# Design review: an antibody Fv against a Roadblock/LAMTOR2 domain protein

The binder covers a surface formed by a helix and the neighbouring loops and strand of a Roadblock/LAMTOR2 domain-containing protein from the Terrabacteria group. Small and hydrophobic side chains sit there alongside exposed acidic ones. All structures and effects described here come from comparing computer predictions of the interface, and none is measured.

Target: MERLATIIKGLKERAAASAALLTSADGLVLEAVDDTGLDMESLAAYAASSVMVSERMGEMTEFGAPETVVVFYRGHSLVISPLGPVVVVLVGADRTPAGALRMHLRRTAAELAGAVQDELQPPVTAGGLKADAPSPNGHKTTPSVKPA

Starting Fv: VH: DVQLQESGPSLVKPSQTLSLTCSVTGDSVLLGIWSWIRKFPGNRLEYMGFVNILGYTRYNPSLKSRISITRDTSKNQYYLDLNSVTTEDTATYYCANGLTHYWGQGTLVTVSA VL: DIVLTQSPATLSVTPGNSVSLSCRASQSISKHLHWYQQKSHESPRLLIKYASTLMSGIPSRFSGSGSGTDFTLSINSVETEDFGMYFCQQRLQRPLTFGGGTKLEIK

Folding the sequences together gives this model.
């Protein structure tokens, strides 16, 4: 965990990000360095979910695995990248280009992947996440998601 | 303001399925991550599992294949089904958001003959 | 599974005195330890996240410390409203697990 914390702190600094966050694939916070005061736990959960949505889109289009999810807000950006069993999130403050955040994330990827291998049990095991099944007692399942 | 409220039977017979509903107001079940937690007599808490925004679930291995968490986003509700209950499943059951910041009031379910 | 052991099981205190509650993890969880309070007839309430970060709206007499395997919740000058159950939880790896609880009661 010390190596991961150091790598994430360095990434935040080099990218000039306002926050850097490392999550498990199912949305647990593993490391966070934050100048924003945002709810890092909520951000981790939604970032991991956005990767899962992007994985489903990659399957249905046959484009394959997502590399990065970028969300632009007025005055802020999020750069979210799956990296093996983890997800990396950078928060871009005012005027920090998302392209620069993505570049620094990519340049850090190999070092981060190595530290993840060395310091973590895989946060999500094979077969850990399942789609909902119908309730055996007559509860209704979730309606299908609207098509894009 | 997010509010969660459990509902369902307070008494279930052994070998039956325990079925509970969580009604959510102030947030969207479709866009959230939702969990179930139980507290046994003697104050032991157990995190049972969650359902995410895609409807994917992850369960505590201690419950094996007995547990199912499902949603009905049109009713803004999510559900717990626990199969083949025994008296050891007697507990207070709580629904909570995935971050466990918002909890329902809890509902005591007793499993007895 | 990561086992969290809380001690003592019961802690009797006169209001105005200070107390410390212990949580020990069976393996290192870094700072991924959270503290909950549950008063009689209420739902659990998150007090402290990541070992030491006080949640908004929680009185400053509550504090947390520790890293790795040994964690402490401290209450400076206990007030009558503080009596109840206290649980630690780890959120580093699934399944998420809780400690057995410490009951804080009036002496």
């Amino acid at each position: 965990m010390e190596r991961l914390a150091t790598i994430i702190k360095g990434l935040k600094e080099r990218a000039a990000a306002s926050a850097a966050l490392l999550t498990s694939a199912d949305g647990l916070v593993l490391e966070a360095v934050d100048d924003t005061g945002l709810d890092m736990e909520s951000l981790a959960a939604y970032a991991a979910s956005s990767v899962m949505v992007s994985e489903r889109m990659g399957e249905m289009t046959e484009f394959g695995a997502p590399e990065t999810v970028v969300v632009f807000y007025r005055g802020h950006s999020l750069v979210i990248s799956p990296l093996g069993p983890v997800v990396v999130v950078l928060v871009g403050a005012d005027r920090t280009p998302a392209g620069a955040l993505r570049m620094h994330l990519r340049r850090t990827a190999a070092e981060l992947a190595g530290a993840v291998q060395d310091e973590l049990q895989p946060p999500v095991t094979a077969g850990g996440l399942k789609a909902d099944a119908p309730s055996p007692n007559g509860h209704k399942t979730t309606p299908s998601v609207k098509p894009a | 303001d997010v509010q969660l409220q459990e509902s369902g039977p307070s008494l279930v017979k052994p070998s039956q399925t325990l079925s509970l509903t969580c009604s959510v107001t102030g947030d969207s079940v479709l866009l959230g991550i939702w969990s179930w937690i139980r507290k046994f007599p003697g104050n032991r808490l157990e995190y049972m599992g969650f359902v995410n925004i895609l409807g994917y679930t992850r369960y505590n291995p201690s419950l094996k294949s007995r547990i199912s968490i499902t949603r009905d986003t049109s009713k803004n509700q999510y559900y717990l089904d626990l199969n083949s209950v025994t008296t050891e499943d007697t507990a207070t059951y709580y629904c909570a958001n995935g971050l466990t910041h918002y909890w329902g009031q809890g509902t005591l379910v007793t499993v007895s003959a | 599974d990561i086992v969290l052991t809380q001690s003592p099981a019961t802690l009797s205190v006169t209001p105005g005195n200070s107390v410390s509650l212990s949580c020990r993890a069976s393996q290192s969880i870094s700072k991924h330890l959270h503290w909950y309070q549950q008063k009689s007839h209420e739902s659990p309430r998150l007090l402290i996240k990541y070992a030491s970060t006080l949640m908004s709206g929680i009185p400053s007499r509550f504090s947390g410390s520790g890293s790795g395997t040994d964690f402490t919740l401290s209450i400076n000058s206990v007030e009558t409203e503080d009596f109840g159950m206290y649980f630690c939880q780890q959120r580093l790896q699934r399944p998420l697990t809780f400690g057995g609880g410490t009951k804080l009661e009036i002496k």

Numbering runs sequentially along each chain, with no antibody scheme applied. Binder residues carry a VH or VL label, and unlabelled residues belong to the target. Each round is compared with the parent, the best design up to that point.

## Round 1: VH 58 and VL 92

If VH Arg58Trp + VL Leu92Tyr is introduced, the predicted verdict is impaired binding. In the parent, VH Arg58 in CDR-H2 forms a salt bridge with Asp26 and rests against Val124 and Leu129, while VL Leu92 in CDR-L3 only grazes Met1, Leu28 and Leu30. The variant cannot be placed reliably, so its contacts are unknown. Tryptophan cannot pair with an acid as arginine does, but either swap could be responsible.

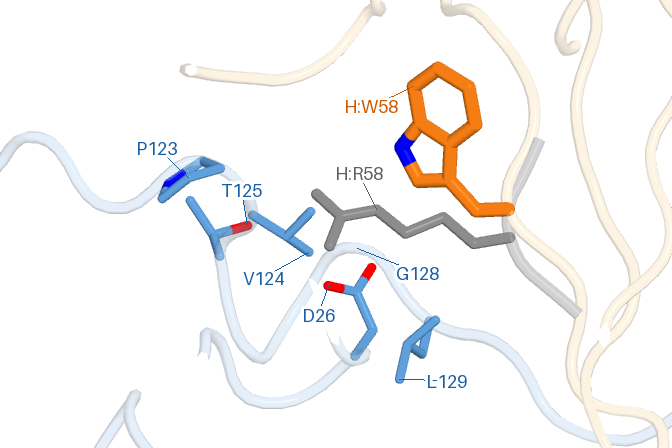
VH Arg58Trp is shown with Asp26, Val124 and Leu129, with the old side chain gray, the new one orange and target residues blue. Here and below, any dashes link polar atoms that lie close in one sampled model; the text counts only contacts that most of the models share.

## Round 2: VH 33 and VL 50

For VH Ile33Tyr + VL Tyr50Phe, the model predicts improved binding. In CDR-H1, VH Tyr33 keeps the isoleucine's contact with Ala45 and adds hydrogen bonds to the Ala45 backbone and Ser49. In CDR-L2, VL Phe50 still lies against Val29 and Glu41 but lacks the hydroxyl that bonded to Glu41.

As the binder resettles, Glu41 loses its salt bridge with VL Lys49 and gains one with VL Arg91, plus a hydrogen bond from VL His34. The gain cannot be divided between the swaps, and both pass into the parent.

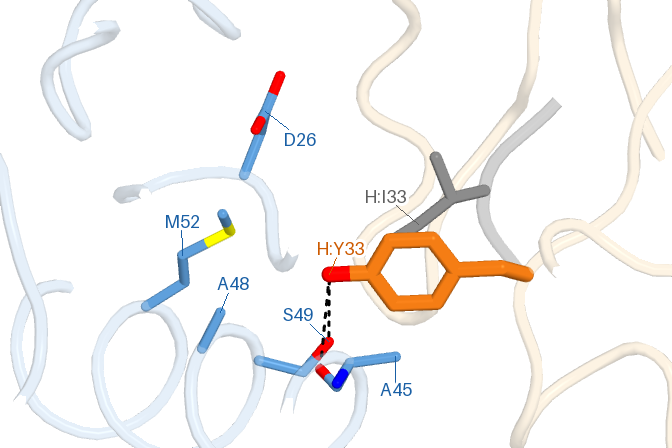
VH Ile33Tyr is shown with Asp26, Ala45, Ser49 and Met52.

## Round 3: VH 98

As for VH Gly98Glu, the binder is predicted to end up binding far better. The CDR-H3 glycine has no stable contact, and the glutamate merely brushes Leu28, so direct contact does not explain the gain.

The binder moves. VH Tyr33 gains a hydrogen bond to the Asp26 backbone, VH Gly32 replaces VH Leu31 in bonding to Tyr46, and VH Leu54 replaces VH Ile53 against Ser49. VH Tyr56 loses its bond to Arg56. Replacing a flexible glycine may steady the loop and reseat the Fv. The swap is kept.

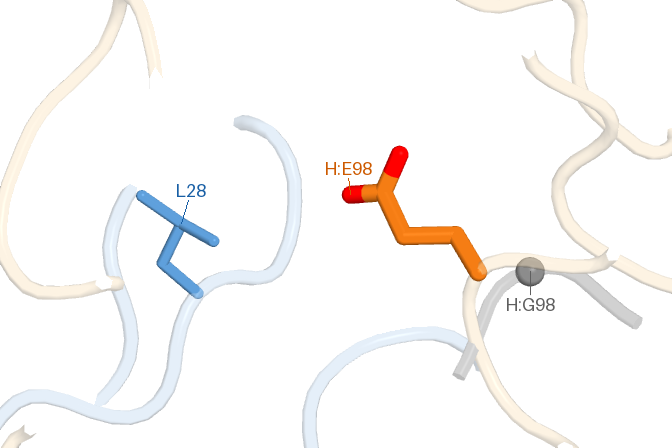
VH Gly98Glu is shown with Leu28.

## Round 4: VH 58 and VL 93

The sequence containing VH Arg58Tyr + VL Gln93His is expected to bind more loosely. VH Tyr58 gives up the Asp26 salt bridge for glancing contact with Gly128 and Leu129. In CDR-L3, VL His93 is as marginal as the glutamine. Both aromatic replacements of VH Arg58 accompany a setback, which suggests that its charge matters, although neither is tested alone.

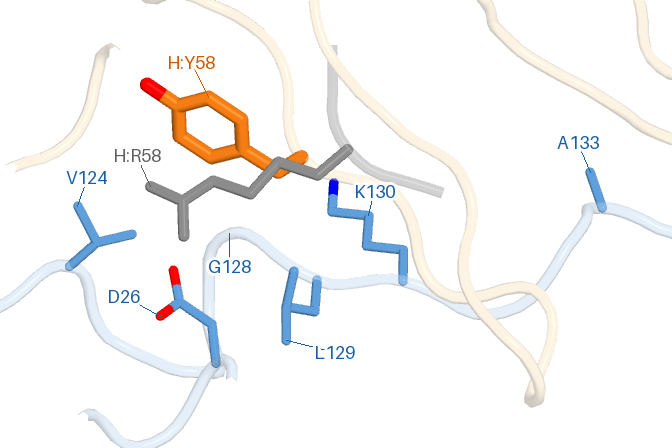
VH Arg58Tyr is shown with Asp26, Gly128 and Leu129.

## Round 5: VH 52, VH 56 and VL 32

The predicted affinity of the VH Asn52Ile + VH Tyr56Lys + VL His32Asn variant comes out ahead of the parent's. VH Ile52 turns the asparagine's faint contact with Met52 into hydrophobic packing. VH Lys56 stays against Met52 but drops the tyrosine's contacts with Asp26 and Leu129. In CDR-L1, VL Asn32 loses the histidine's hydrogen bonds to the Val29 and Leu30 backbone.

VH Ile53 also takes over Ser49 and Val53 from VH Leu54. A better nonpolar fit around Met52 plausibly outweighs the losses, though no swap is isolated. All three join the parent.

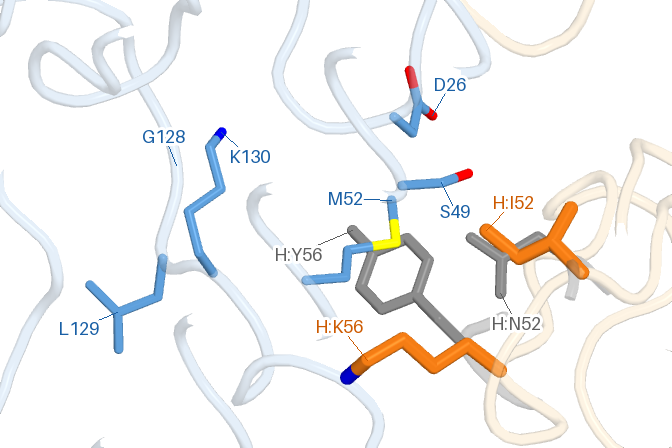
VH Tyr56Lys and VH Asn52Ile are shown with Asp26, Ser49, Met52 and Leu129.

## Round 6: VH 33 and VH 101

With VH Tyr33Trp + VH His101Gly, the forecast is weaker binding. VH Trp33 still covers Asp26 and Ala45, reaches Met52 and bonds to Ser49, but loses the tyrosine's hydrogen bonds to the target backbone. In CDR-H3, glycine removes the bond from VH His101 to Glu41. The extra packing apparently fails to repay these polar losses.

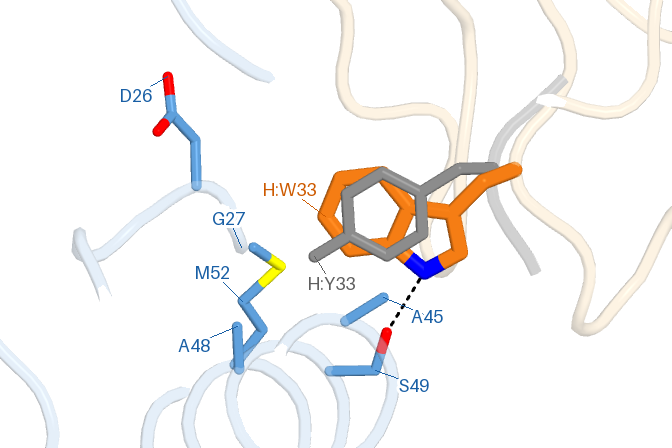
VH Tyr33Trp is shown with Asp26, Ala45, Ser49 and Met52.

## Round 7: VH 54

Model output for VH Leu54Val points to impaired binding. The CDR-H2 leucine nestles against Met52, whereas valine loses that contact and only skims Val53 and Arg56. This swap stands alone, so the cost belongs to it, perhaps because a shorter side chain branched next to the backbone fits the helix poorly.

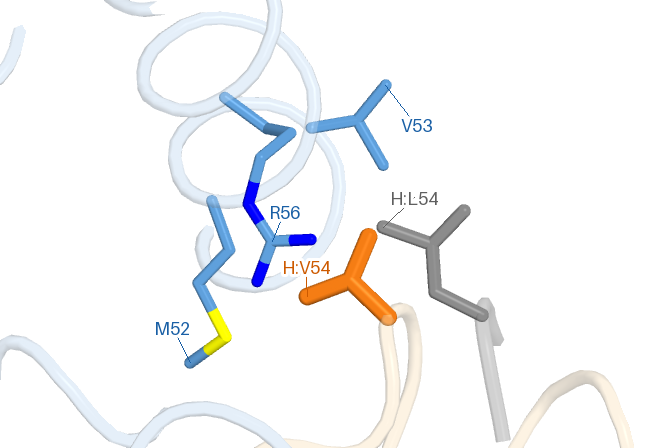
VH Leu54Val is shown with Met52, Val53 and Arg56.

## Round 8: VH 33, VL 50 and VL 93

As for VH Tyr33Asn + VL Phe50His + VL Gln93Phe, the modelled binder ends up binding worse. VH Asn33 is polar but short, and loses both the hydrogen bonds and the close packing at Asp26 and Ala45. VL His50 keeps Val29 but lets go of Glu41. VL Phe93 finds new contact with Leu120 and Gln121, which does not rescue the combination.

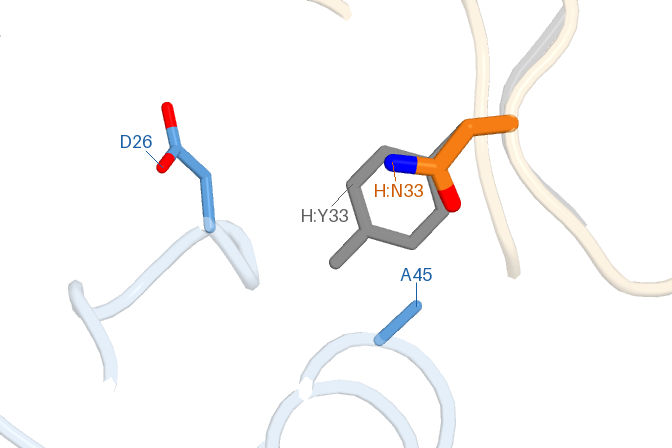
VH Tyr33Asn is shown with Asp26 and Ala45, the old binder laid onto the new pose.

## Round 9: VH 52 and VL 96

The sequence containing VH Ile52Gly + VL Leu96Phe is predicted to hold the target more loosely. Glycine leaves no side chain to meet Met52, while VL Phe96 in CDR-L3 contacts Leu28 just as leucine does. VH Tyr33 slides from Asp26 toward Tyr46 and Ser49, and VH Ile53 leaves Val53. Losing VH Ile52 is the likelier cause, though the larger VL ring may contribute.

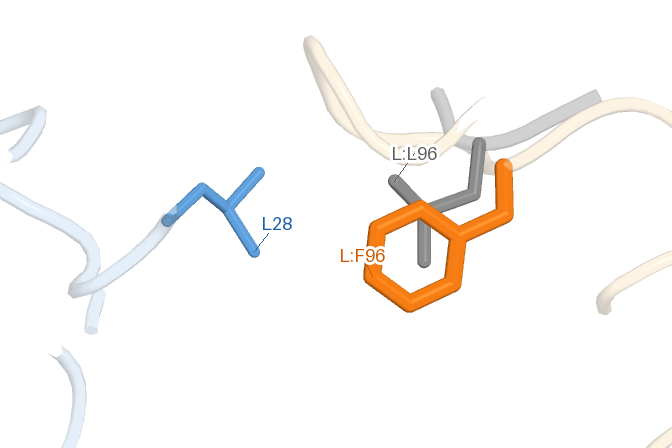
VL Leu96Phe is shown with Leu28.

## Round 10: VH 54

In computed affinity, the VH Leu54Ile variant comes out behind the parent. Isoleucine has the same size as leucine and keeps the Met52 contact, although the Fv shifts, so the contacts do not explain the loss. Since valine also falls short, branching next to the backbone may suit this position badly.

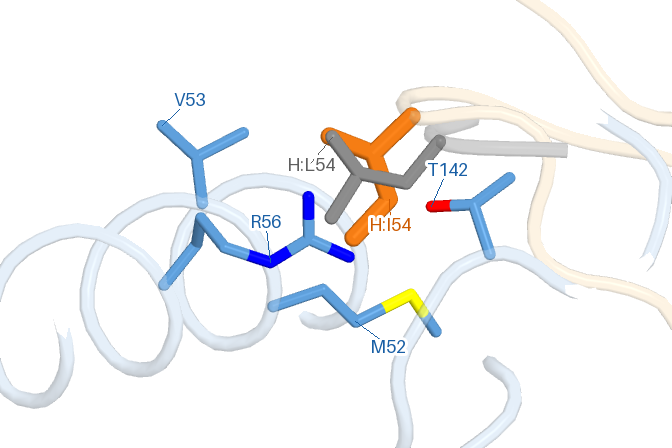
VH Leu54Ile is shown with Met52, Val53 and Arg56.

## Round 11: VH 54, VH 56 and VL 32

If VH Leu54Phe + VH Lys56Ile + VL Asn32His is introduced, binding is predicted to suffer. Both VH positions leave Met52, with VH Phe54 moving to Val53 and Arg56 and VH Ile56 to Leu129. VH Ile53 also loses Ser49 and Val53. VL His32 restores the backbone bonds to Val29 and Leu30, and the VH framework picks up Ser135 and His139. These gains seem insufficient to offset the loosened grip on the helix.

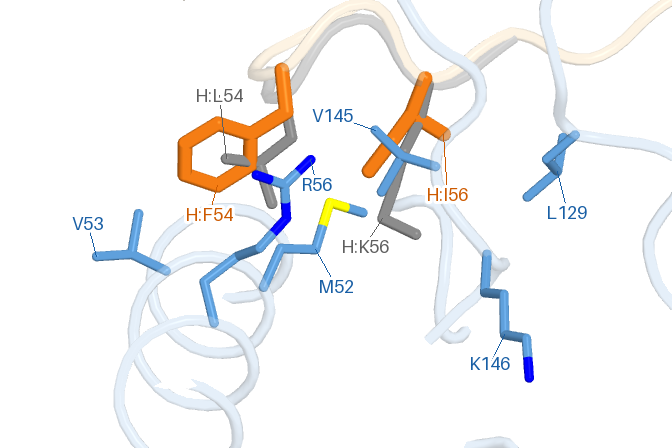
VH Leu54Phe and VH Lys56Ile are shown with Met52, Val53, Arg56 and Leu129, the old binder laid onto the new pose.

## Round 12: VH 33 and VH 56

For VH Tyr33Arg + VH Lys56Met, the model indicates impaired binding. VH Arg33 still bonds to the Asp26 backbone but loses the Ala45 bond and the ring's packing. VH Met56 keeps Met52 and extends to Leu129, Lys130 and Ala131 in the target's C-terminal stretch. That broader contact does not appear to compensate for the missing tyrosine.

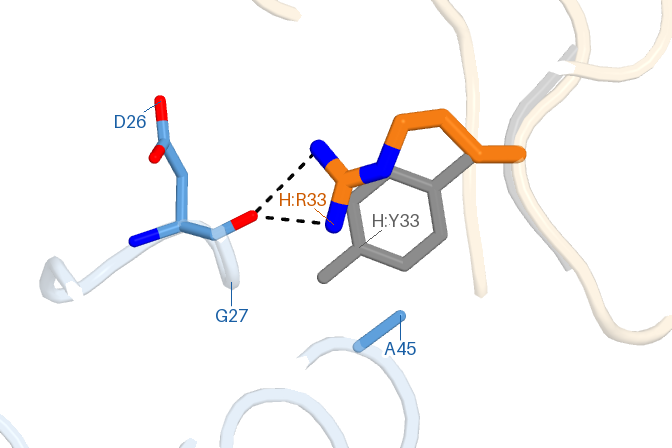
VH Tyr33Arg is shown with Asp26, Gly27 and Ala45, the old binder laid onto the new pose.

## Round 13: VH 31 and VH 101

As for VH Leu31Tyr + VH His101Ile, the binder is expected to end up binding worse. In CDR-H1, VH Tyr31 makes only slight contact with Tyr46, as leucine does. VH Ile101 cannot hydrogen-bond to Glu41, and nearby VH Leu99 moves off Ala45 and Tyr46 onto that acid. Together with round 6, this suggests that VH His101 is useful, though it is never changed alone.

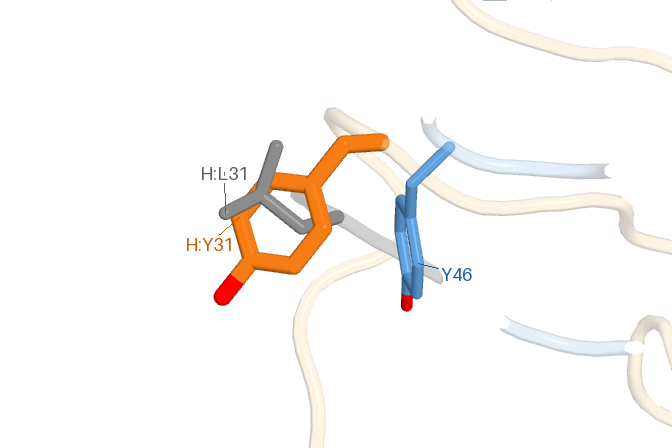
VH Leu31Tyr is shown with Tyr46.

## Round 14: VH 33 and VH 56

The sequence containing VH Tyr33Phe + VH Lys56Ile binds more loosely in the prediction. VH Phe33 preserves the packing against Asp26 and Ala45 but has no hydroxyl to bond with their backbone. VH Ile56 retains the Met52 contact. This is the clearest hint that the tyrosine hydroxyl matters, although removing the lysine may also carry a cost.

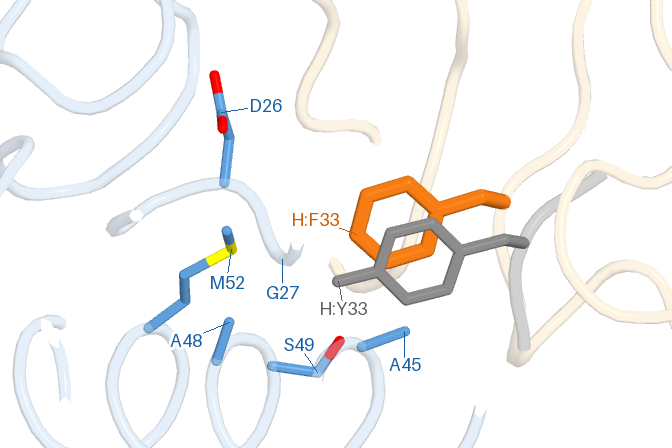
VH Tyr33Phe is shown with Asp26, Ala45, Ser49 and Met52.

## Round 15: VH 33 and VL 94

The predicted affinity of the VH Tyr33Pro + VL Arg94Phe variant comes out far behind the parent's. VH Pro33 retains only a trace of contact with Ala45. In CDR-L3, VL Phe94 loses the arginine's salt bridge to Asp26 and its close packing against Asp26 and Leu28. Both chains give up a hold on Asp26 at once, which may explain the size of the drop.

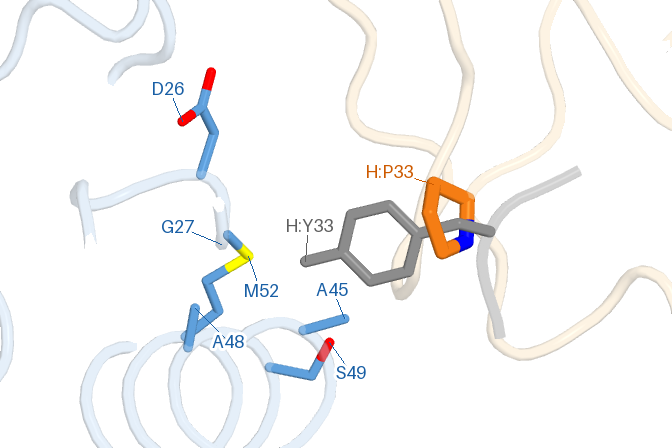
VH Tyr33Pro is shown with Asp26, Gly27 and Ala45.

## Round 16: VH 50

With VH Phe50Leu, the predicted verdict is essentially no change. The CDR-H2 phenylalanine only grazes Asp26, and leucine makes no lasting contact. Adjustments elsewhere, including VL Leu92 settling against Leu30, bring no net benefit. The ring appears dispensable, but the parent stays as it is.

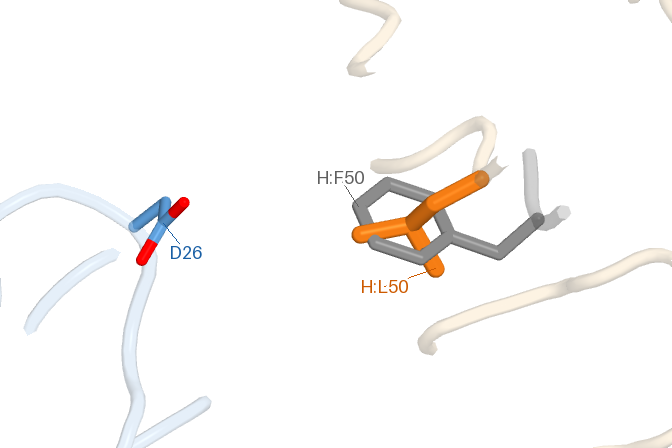
VH Phe50Leu is shown with Asp26.

## Round 17: VL 49 and VL 50

Model output for VL Lys49Tyr + VL Phe50Tyr forecasts impaired binding. In the parent, the framework residue VL Lys49 forms salt bridges with Asp39 and Glu41, and tyrosine there loses touch with the target. VL Tyr50 trades firm contact with Val29 and Glu41 for a loose approach to the stretch from Val29 to Ala32. Removing a positive charge beside these acids is a plausible cause, but the swaps are not separated.

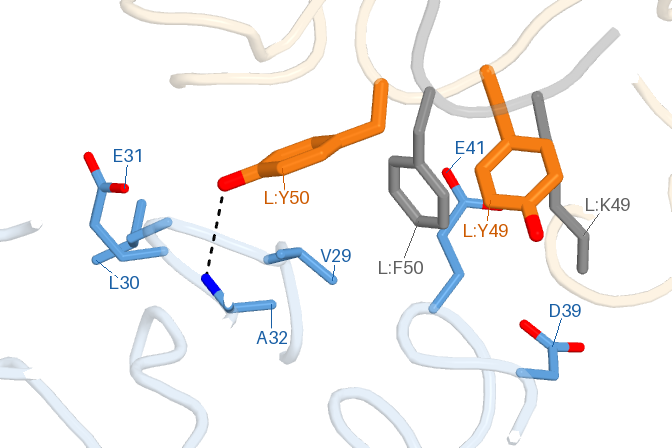
VL Phe50Tyr and VL Lys49Tyr are shown with Val29, Leu30, Asp39 and Glu41.

## The resulting design

The best design is the round 5 variant, carrying VH Ile33Tyr + VH Asn52Ile + VH Tyr56Lys + VH Gly98Glu + VL His32Asn + VL Tyr50Phe. It is predicted to bind far better than the starting Fv, and its interface is modelled with confidence.

Final Fv: VH: DVQLQESGPSLVKPSQTLSLTCSVTGDSVLLGYWSWIRKFPGNRLEYMGFVIILGKTRYNPSLKSRISITRDTSKNQYYLDLNSVTTEDTATYYCANELTHYWGQGTLVTVSA VL: DIVLTQSPATLSVTPGNSVSLSCRASQSISKNLHWYQQKSHESPRLLIKFASTLMSGIPSRFSGSGSGTDFTLSINSVETEDFGMYFCQQRLQRPLTFGGGTKLEIK

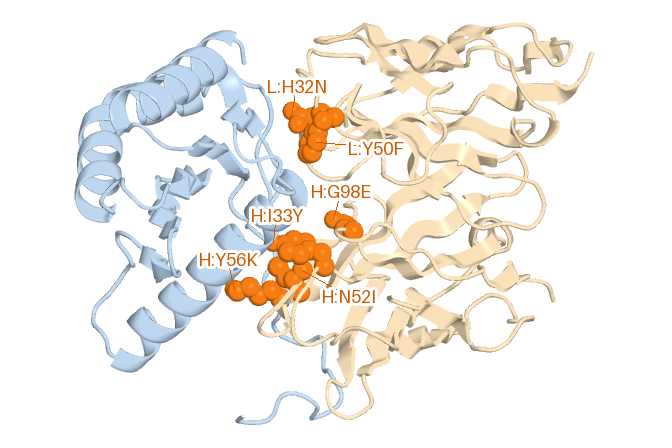
The whole final complex is shown with the target pale blue, the binder pale orange and the side chains that differ from the start as orange spheres.

## What this target wants

The predictions favor positive or hydrogen-bonding partners for the target's acids. Asp26 pairs with VH Arg58 and VL Arg94. Glu41 is held by VL Lys49, VL Arg91, VL His34 and VH His101, with the lysine also reaching Asp39. At VH 33 they favor tyrosine, which combines ring packing with hydrogen bonds to the Asp26 and Ala45 backbone. Much of this evidence comes from combined swaps.

Along the helix, they favor aliphatic contact: VH Ile52, VH Leu54 and VH Lys56 around Met52, VH Ile53 against Ser49 and Val53, and VH Leu99 over Ala45 and Tyr46. VL Phe50 and VL Leu96 cover Val29 and Leu28. Single swaps support leucine at VH 54 and strongly support glutamate over glycine at VH 98, probably through an indirect effect.

The predictions argue against trading the acids' partners for aromatic or nonpolar residues, replacing VH Tyr33, putting valine or isoleucine at VH 54, or giving up Met52 for contacts with the C-terminal stretch.